Scientist: The target is a histidine triad nucleotide-binding protein from Microbulbifer: MSKPSVFSRIIAGEVEADRVFEDEQCIVIRDRAPKAPTHLLIIPKKPLVNLLDAGAEDKPLLGHLLWVAAEMGRRLELDGYRLVMNNGPDAGQTVFHMHIHLLANRKMREQDLAE

The starting design is a 94-residue minibinder: SKLSIEDKIEIAEDVVDELQEVYDKGMEEIPDYAAALYKAVFENLADIFEKKLGDKSLKKLIEEWGKTKSLKEKIKVAKKILEESKKLYEKLNQ

Here is the predicted structure of the unmutated complex.
């Protein structure tokens, strides 16, 4: 039995966060240290660590997270946004509860992907 | 659900454990988003003890936390925050 992550605590209402969307499968919050004028975190309620922890039964959940990202883009009228998932410590994952960064309203260049 | 001060200290303990796990996996720093999330947990405790006891010590430690870049040193500061929170909680129960 694993300990609740800080994201699980936010989902449970035990830690405060700026919630912008919630359904039965996920929550979307604003990042407290934004890297862009729009910086959201899309977080599944199921406490998967990252993509390596996901099984085939999680395919609908993964598709849903991307659909929610698109819904945020529509609701916020975003012309373009970048989705980033840091999968594992070598990719910079530090909270071991799956989450997708949505970054928007900042110019983002293809040449900067590897920075 | 309604959380006690003891529950909030337990959440802070979990934060220290999360930081330790990241360090044990070989990371030397954490990104700003993670730091901000953990800082909010500590600030919630600091606000409570400032309100109930006039305590300023936790806020000073949290300022030190925010200035500390090394994960190893952030863990040391987080442990100080946790230890001081427990002392303050004992003070409330006297």
């Amino acid at each position: 039995m694993s300990k609740p992550s800080v994201f699980s605590r936010i989902i449970a209402g035990e830690v405060e966060a700026d919630r912008v969307f919630e359904d039965e499968q996920c929550i979307v919050i604003r990042d407290r240290a934004p890297k862009a004028p729009t910086h959201l975190l899309i977080i599944p309620k199921k406490p998967l660590v990252n993509l390596l922890d996901a099984g085939a039964e999680d395919k609908p959940l993964l598709g849903h997270l991307l659909w929610v990202a698109a819904e945020m883009g529509r609701r916020l009228e975003l012309d373009g946004y970048r989705l980033v998932m840091n999968n594992g410590p070598d990719a910079g994952q530090t909270v071991f509860h799956m989450h997708i960064h949505l970054l928007a309203n900042r110019k983002m260049r293809e040449q900067d992907l590897a920075e | 659900s309604k959380l006690s001060i003891e529950d909030k200290i337990e959440i802070a303990e979990d934060v220290v454990d999360e930081l330790q796990e990241v360090y044990d996996k070989g990371m030397e720093e954490i990104p700003d988003y993670a730091a901000a999330l953990y800082k909010a947990v500590f600030e919630n405790l600091a606000d409570i003890f400032e309100k109930k006891l006039g305590d300023k010590s936790l806020k000073k430690l949290i300022e030190e936390w925010g200035k500390t870049k090394s994960l190893k040193e952030k863990i040391k500061v987080a442990k100080k925050i946790l230890e001081e929170s427990k002392k303050l909680y004992e003070k409330l129960n006297q």

Where do they meet?

Colleague: The binder's first helix runs past target Lys3, Val6, Arg9 and Phe96. A loop then covers target Thr94, and the second helix reaches target Phe7, Arg32, His99 and His101. All structures and effects here come from comparing computed models, not from measurements.

Scientist: Is the effect of Tyr33Lys on the binder's affinity positive, negative, or null?

Colleague: Strongly negative, by prediction. In the second helix, Tyr33 rests against target Val95, His99 and His101 and hydrogen-bonds to His99. The mutant cannot be placed reliably, suggesting that a flexible, charged chain cannot replace that ring.

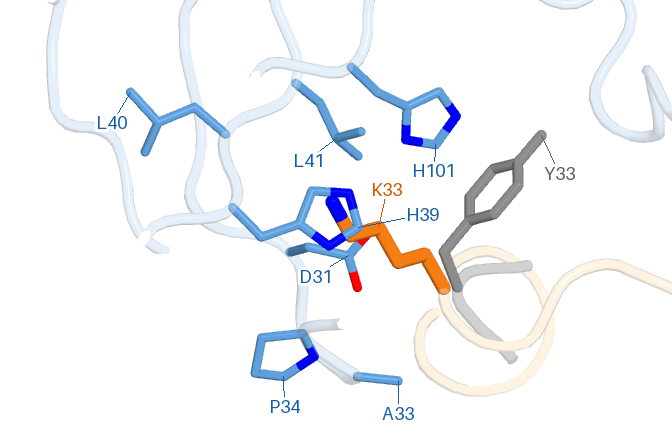
Tyr33Lys laid onto the earlier pose near target Asp31, His39, Leu41 and His101, with the old side chain gray, the new orange and target residues blue. These views use one predicted model apiece and draw its polar contacts as dashes; the discussion ignores those that don't recur across predictions.

Scientist: Is the Val22Phe mutant a stronger binder?

Colleague: No, it is predicted to be weaker. Val22, in the first helix, touches target Thr94 and Phe96. Phenylalanine adds target Val95, but binder Met27 loses target Pro89, so the bulk may disturb the neighbouring loop.

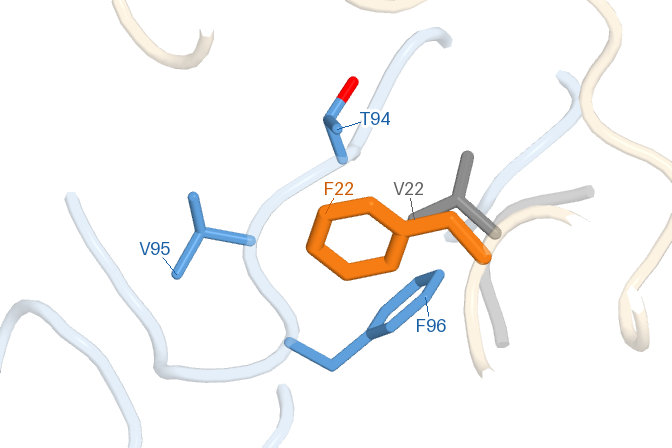
Val22Phe beside target Thr94, Val95 and Phe96.

Scientist: Does Ala34Val enhance binding?

Colleague: No, predicted binding is about the same. Ala34, in the second helix, only grazes target Thr94 and Val95. Valine reaches Val95 properly, but binder Val22 loses target Phe96, perhaps cancelling the gain.

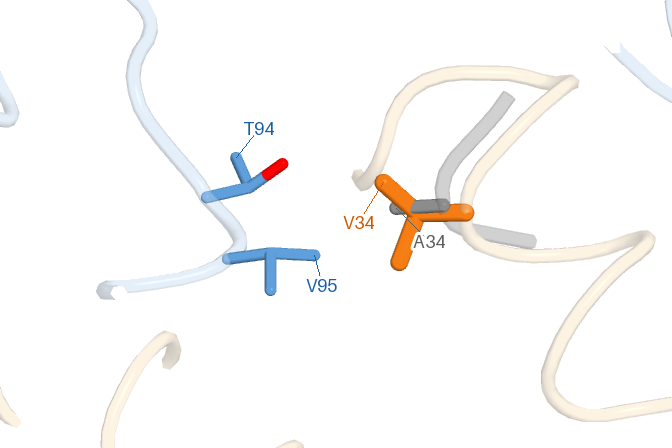
Ala34Val beside target Thr94 and Val95.

Scientist: How would you characterise the impact of Ala36Val on the bound state?

Colleague: The modelled complex is destabilised. Both side chains touch target Arg32 from the second helix, but binder Ala40 loses that arginine and binder Val22 loses target Phe96. Although binder Tyr33 gains contacts, branched valine may fit this helical site poorly.

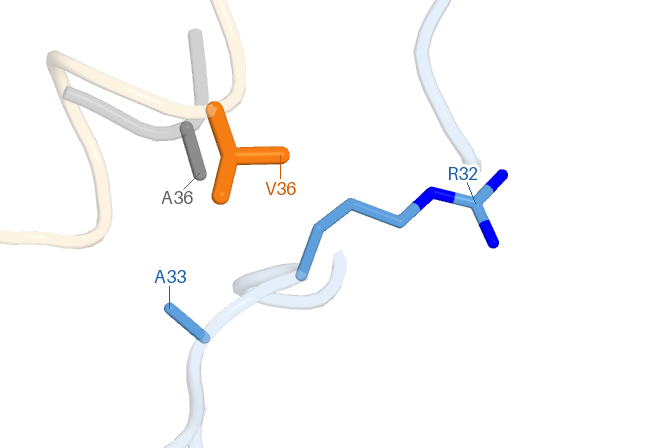
Ala36Val beside target Arg32 and Ala33.

Scientist: What is the effect on affinity of Val22Pro with Glu43Asp?

Colleague: Positive in the prediction, making this the running best. Proline keeps valine's contacts with target Thr94 and Phe96, and binder Glu18 now nestles against target Val6. Position 43, in the second helix, has no lasting target contact either way. Neither mutation can be credited alone.

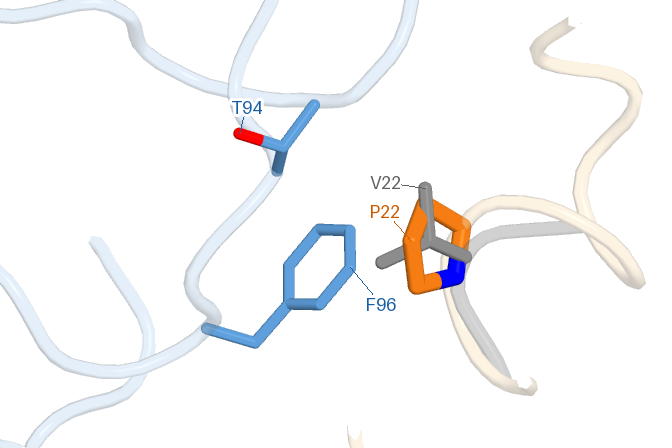
Val22Pro beside target Thr94 and Phe96.

Scientist: Does adding Met27Lys make a stronger binder?

Colleague: No, a much weaker one is predicted. This loop methionine lies against target Gly92 and Thr94. Lysine keeps Thr94 and hydrogen-bonds to the backbone of target Pro89, which may not repay the cost of partly burying a charge.

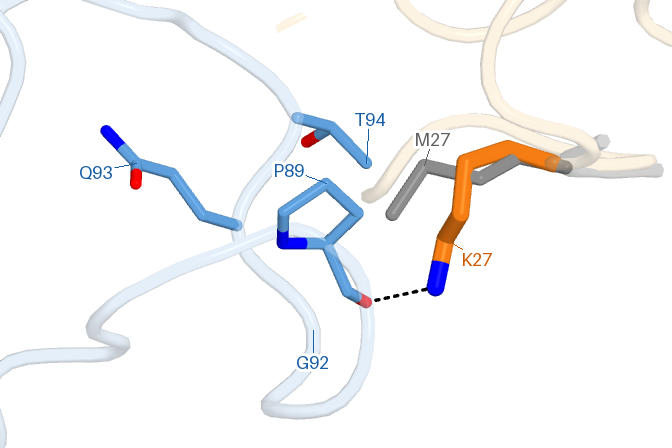
Met27Lys beside target Pro89, Gly92, Gln93 and Thr94.

Scientist: Does Asp14Pro with Asp32Tyr enhance binding?

Colleague: No, it sharply reduces predicted binding. Binder Asp14 forms salt bridges with target Lys3 and Arg9, and binder Asp32 with target Lys35. Proline merely touches Arg9, tyrosine touches target Ala33, and binder Asp17 also loses its bridge to Lys3. Lost charge pairing and proline's strain on the first helix could both contribute.

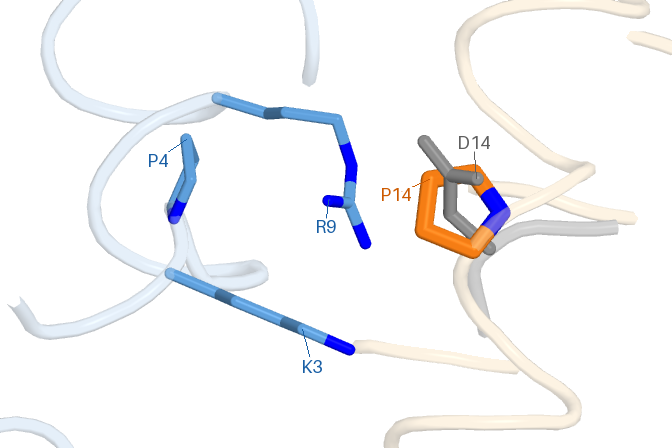
Asp14Pro beside target Lys3, Pro4 and Arg9.

Scientist: How do Glu21Tyr and Tyr38Asn together affect the bound state?

Colleague: It is computed to be greatly destabilised. In the running best, Glu21 on the first helix meets target Phe96, and Tyr38 on the second covers target Val6. The mutant has no dependable placement, so the contacts cannot say which mutation is responsible.

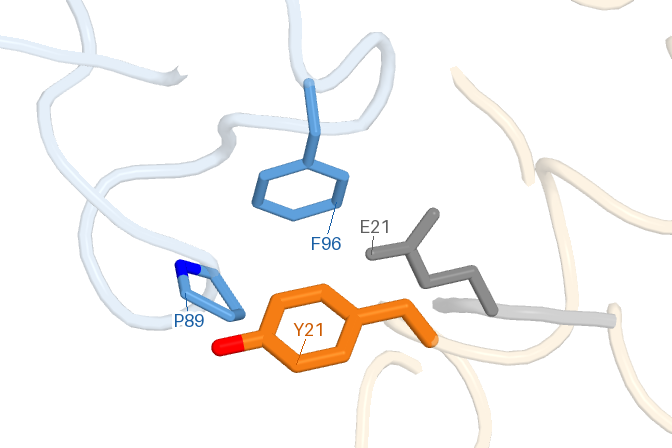
Glu21Tyr beside target Pro89 and Phe96.

Scientist: Is the effect of Ala36Arg positive, negative, or null?

Colleague: Positive for predicted affinity, and it joins the running best. Where alanine touches target Arg32, arginine forms a salt bridge with target Asp31, while binder Tyr33 gains target His39 and Leu41. These gains apparently outweigh losing the bridge from binder Asp32 to target Lys35.

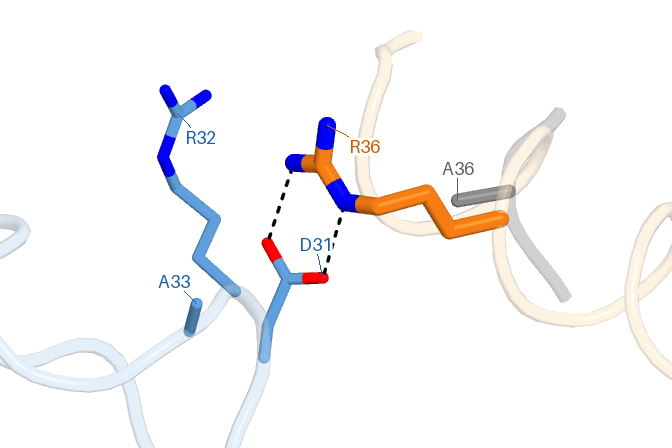
Ala36Arg beside target Asp31, Arg32 and Ala33.

Scientist: Is the mutant with Glu18Met and Arg36Ala a stronger binder?

Colleague: No, it is predicted to be far weaker. In the first helix, methionine still touches target Ser5 and Val6 but lacks glutamate's hydrogen bond to the Val6 backbone. Restoring Ala36 removes the bridge to target Asp31, though the one to target Lys35 returns. The reversal probably costs something, leaving methionine's share uncertain.

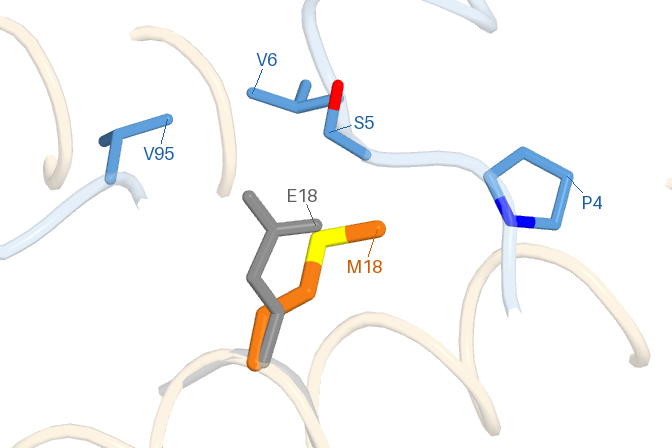
Glu18Met beside target Pro4, Ser5, Val6 and Val95.

Scientist: Does Asn44Asp enhance binding?

Colleague: No, modelled binding is essentially unaltered. Neither side chain holds a target contact from this second-helix position. Binder Leu37 picks up target Ile10 and Ile29 without evident benefit, and Asn44 stays.

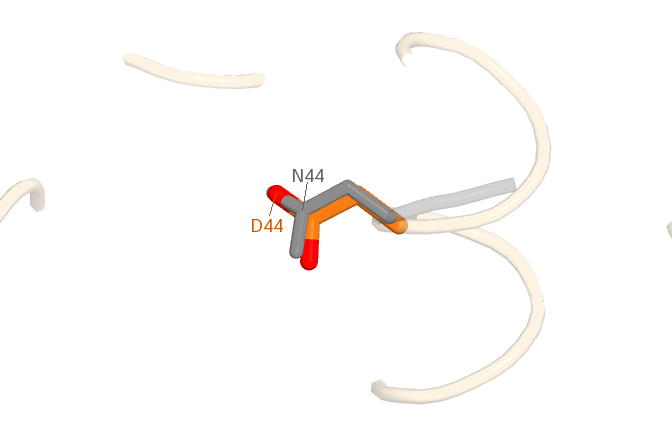
Asn44Asp, with no target residue close enough to draw.

Scientist: What does Met27Val do to the bound state?

Colleague: Its predicted stability hardly changes, so methionine stays. Methionine lies along target Pro89, Gly92 and Thr94, whereas valine only brushes Pro89 and Thr94. That suggests lysine's problem here is its charge more than the loss of methionine's packing.

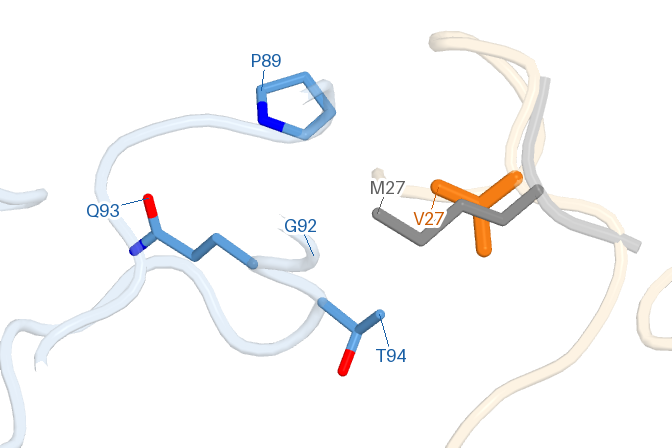
Met27Val beside target Pro89, Gly92, Gln93 and Thr94.

Scientist: What effect does Gly66Ala have on affinity?

Colleague: A positive one is predicted, and it is carried forward. Neither residue makes a lasting target contact from the third helix, so contacts do not explain this. Alanine favours helices more than glycine and may steady the fold.

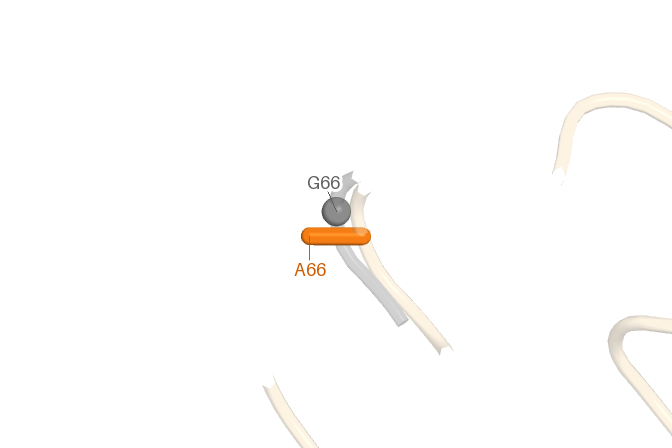
Gly66Ala, with no target residue close enough to draw.

Scientist: Is the Glu21Leu mutant a stronger binder?

Colleague: No, it is expected to bind about as well, and glutamate stays. Both side chains lean on target Phe96, so that contact seems not to need a charge.

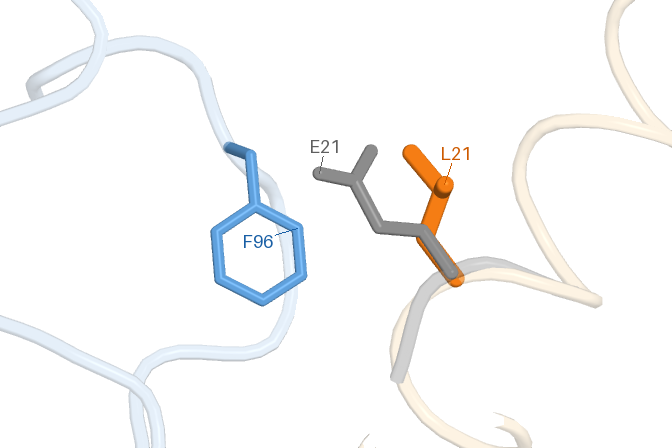
Glu21Leu beside target Phe96.

Scientist: Does Ile11Glu enhance binding?

Colleague: No, it greatly reduces computed binding. Ile11, in the first helix, lies against target Arg9, and the mutant has no convincing docked position. Glutamate could in principle pair with arginine, but this spot seems to need nonpolar packing.

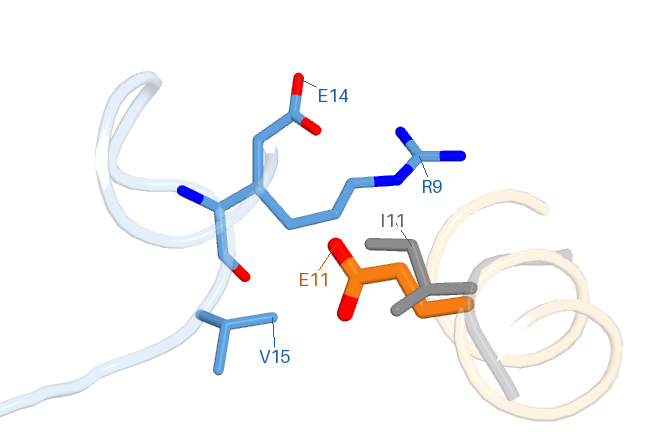
Ile11Glu laid onto the earlier pose near target Arg9, Glu14 and Val15.

Scientist: How would you characterise the impact of Glu21Phe?

Colleague: The modelled bound state is strongly destabilised. Phenylalanine keeps target Phe96 and adds target Met1, so contacts alone do not explain it. With leucine tolerated and the tyrosine-containing double mutant faring badly, an aromatic ring may be too bulky here.

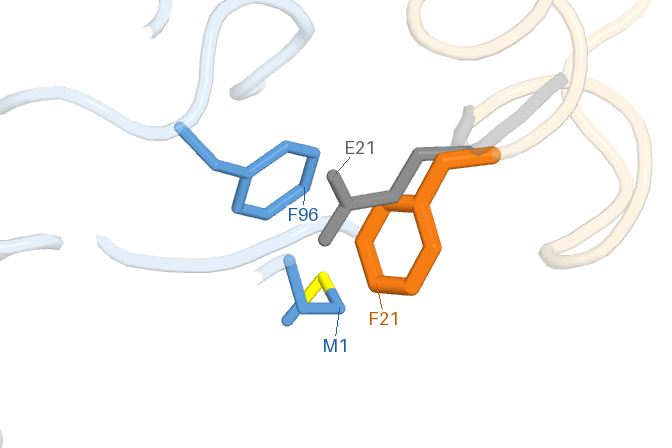
Glu21Phe beside target Met1 and Phe96.

Scientist: Is Ala34Tyr with Val41Trp positive, negative, or null for affinity?

Colleague: Strongly negative, as predicted. On the second helix, Ala34 skims target Val95 and Val41 meets target Val15. The mutant cannot be positioned with confidence. Either large ring might crowd the interface.

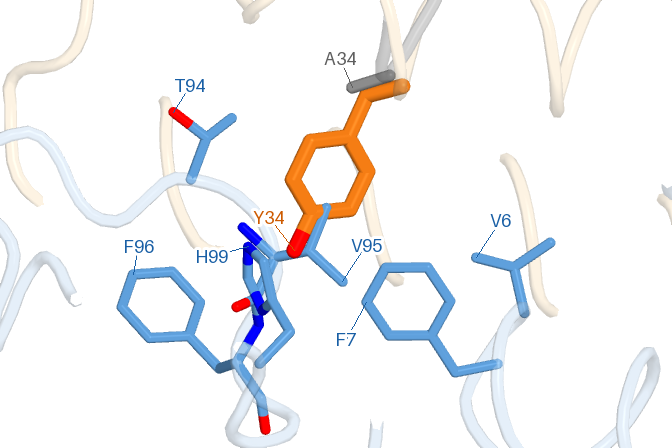
Ala34Tyr laid onto the earlier pose near target Val6, Phe7, Val95 and His99.

Scientist: Is the mutant with Asp14Met and Tyr38Phe a stronger binder?

Colleague: No, the prediction is far weaker, with no reliable bound arrangement. Methionine cannot make aspartate's salt bridge to target Arg9, and phenylalanine lacks the hydroxyl of the tyrosine covering target Val6. Either loss could matter.

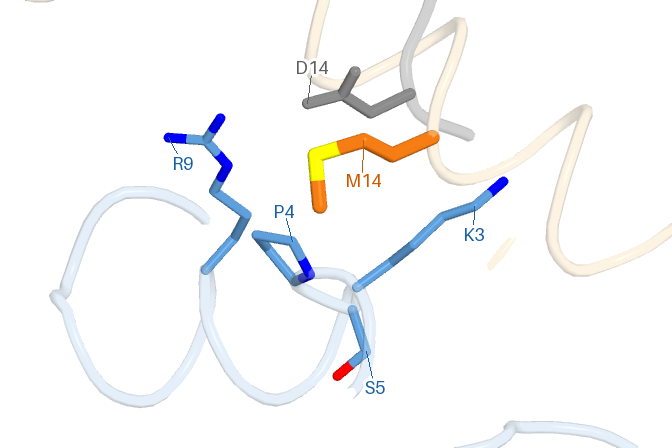
Asp14Met beside target Lys3, Pro4, Ser5 and Arg9.

Scientist: Does Ile30Phe enhance binding?

Colleague: No, predicted binding falls steeply. Both loop residues touch target Thr94, but with phenylalanine, binder Glu18, Met27 and Tyr33 lose their packing against target Val6, Pro89 and Val95, respectively. The ring may prop the surfaces apart.

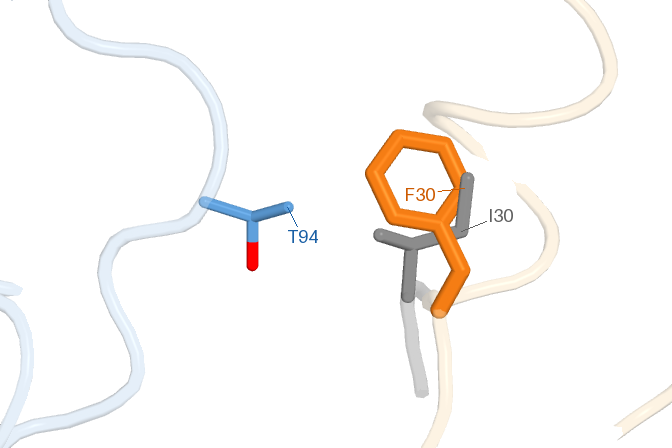
Ile30Phe beside target Thr94.

Scientist: Which design is best overall?

Colleague: The one carrying Val22Pro, Glu43Asp, Ala36Arg and Gly66Ala, with a confidently modelled interface and far better predicted binding than the start: SKLSIEDKIEIAEDVVDELQEPYDKGMEEIPDYAARLYKAVFDNLADIFEKKLGDKSLKKLIEEWAKTKSLKEKIKVAKKILEESKKLYEKLNQ

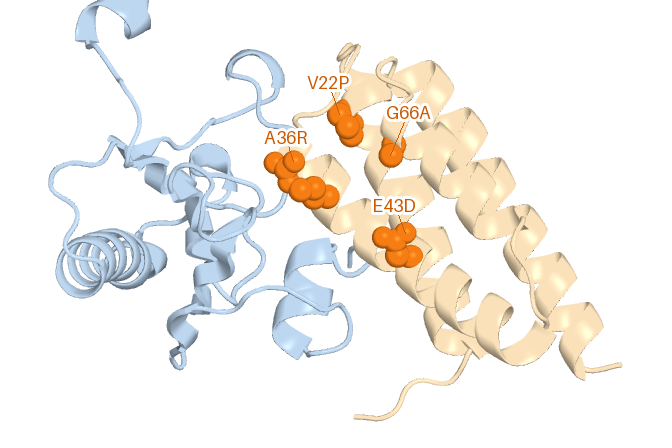
The final complex, with the target pale blue, the binder pale orange and side chains differing from the start as orange spheres.

Scientist: What does this target want from a binder?

Colleague: The predictions favour tyrosine at 33 among the target's histidines, isoleucine at 11 against target Arg9, isoleucine at 30 on target Thr94, and arginine at 36 reaching target Asp31. Away from the interface, they favour alanine over glycine at 66.

With less certainty, because the mutations come in pairs, they favour Asp14 beside target Arg9, Glu18 bonding to the backbone of target Val6, Tyr38 covering that valine, and compact Pro22 together with Asp43.

They tolerate leucine at 21 and valine at 27 or 34, but argue against phenylalanine at 21, 22 or 30, valine at 36, glutamate at 11, and lysine at 27 or 33. Overall, they favour keeping charge out of the packing sites at 11, 27 and 33 and avoiding extra aromatic bulk around target Thr94 and Phe96.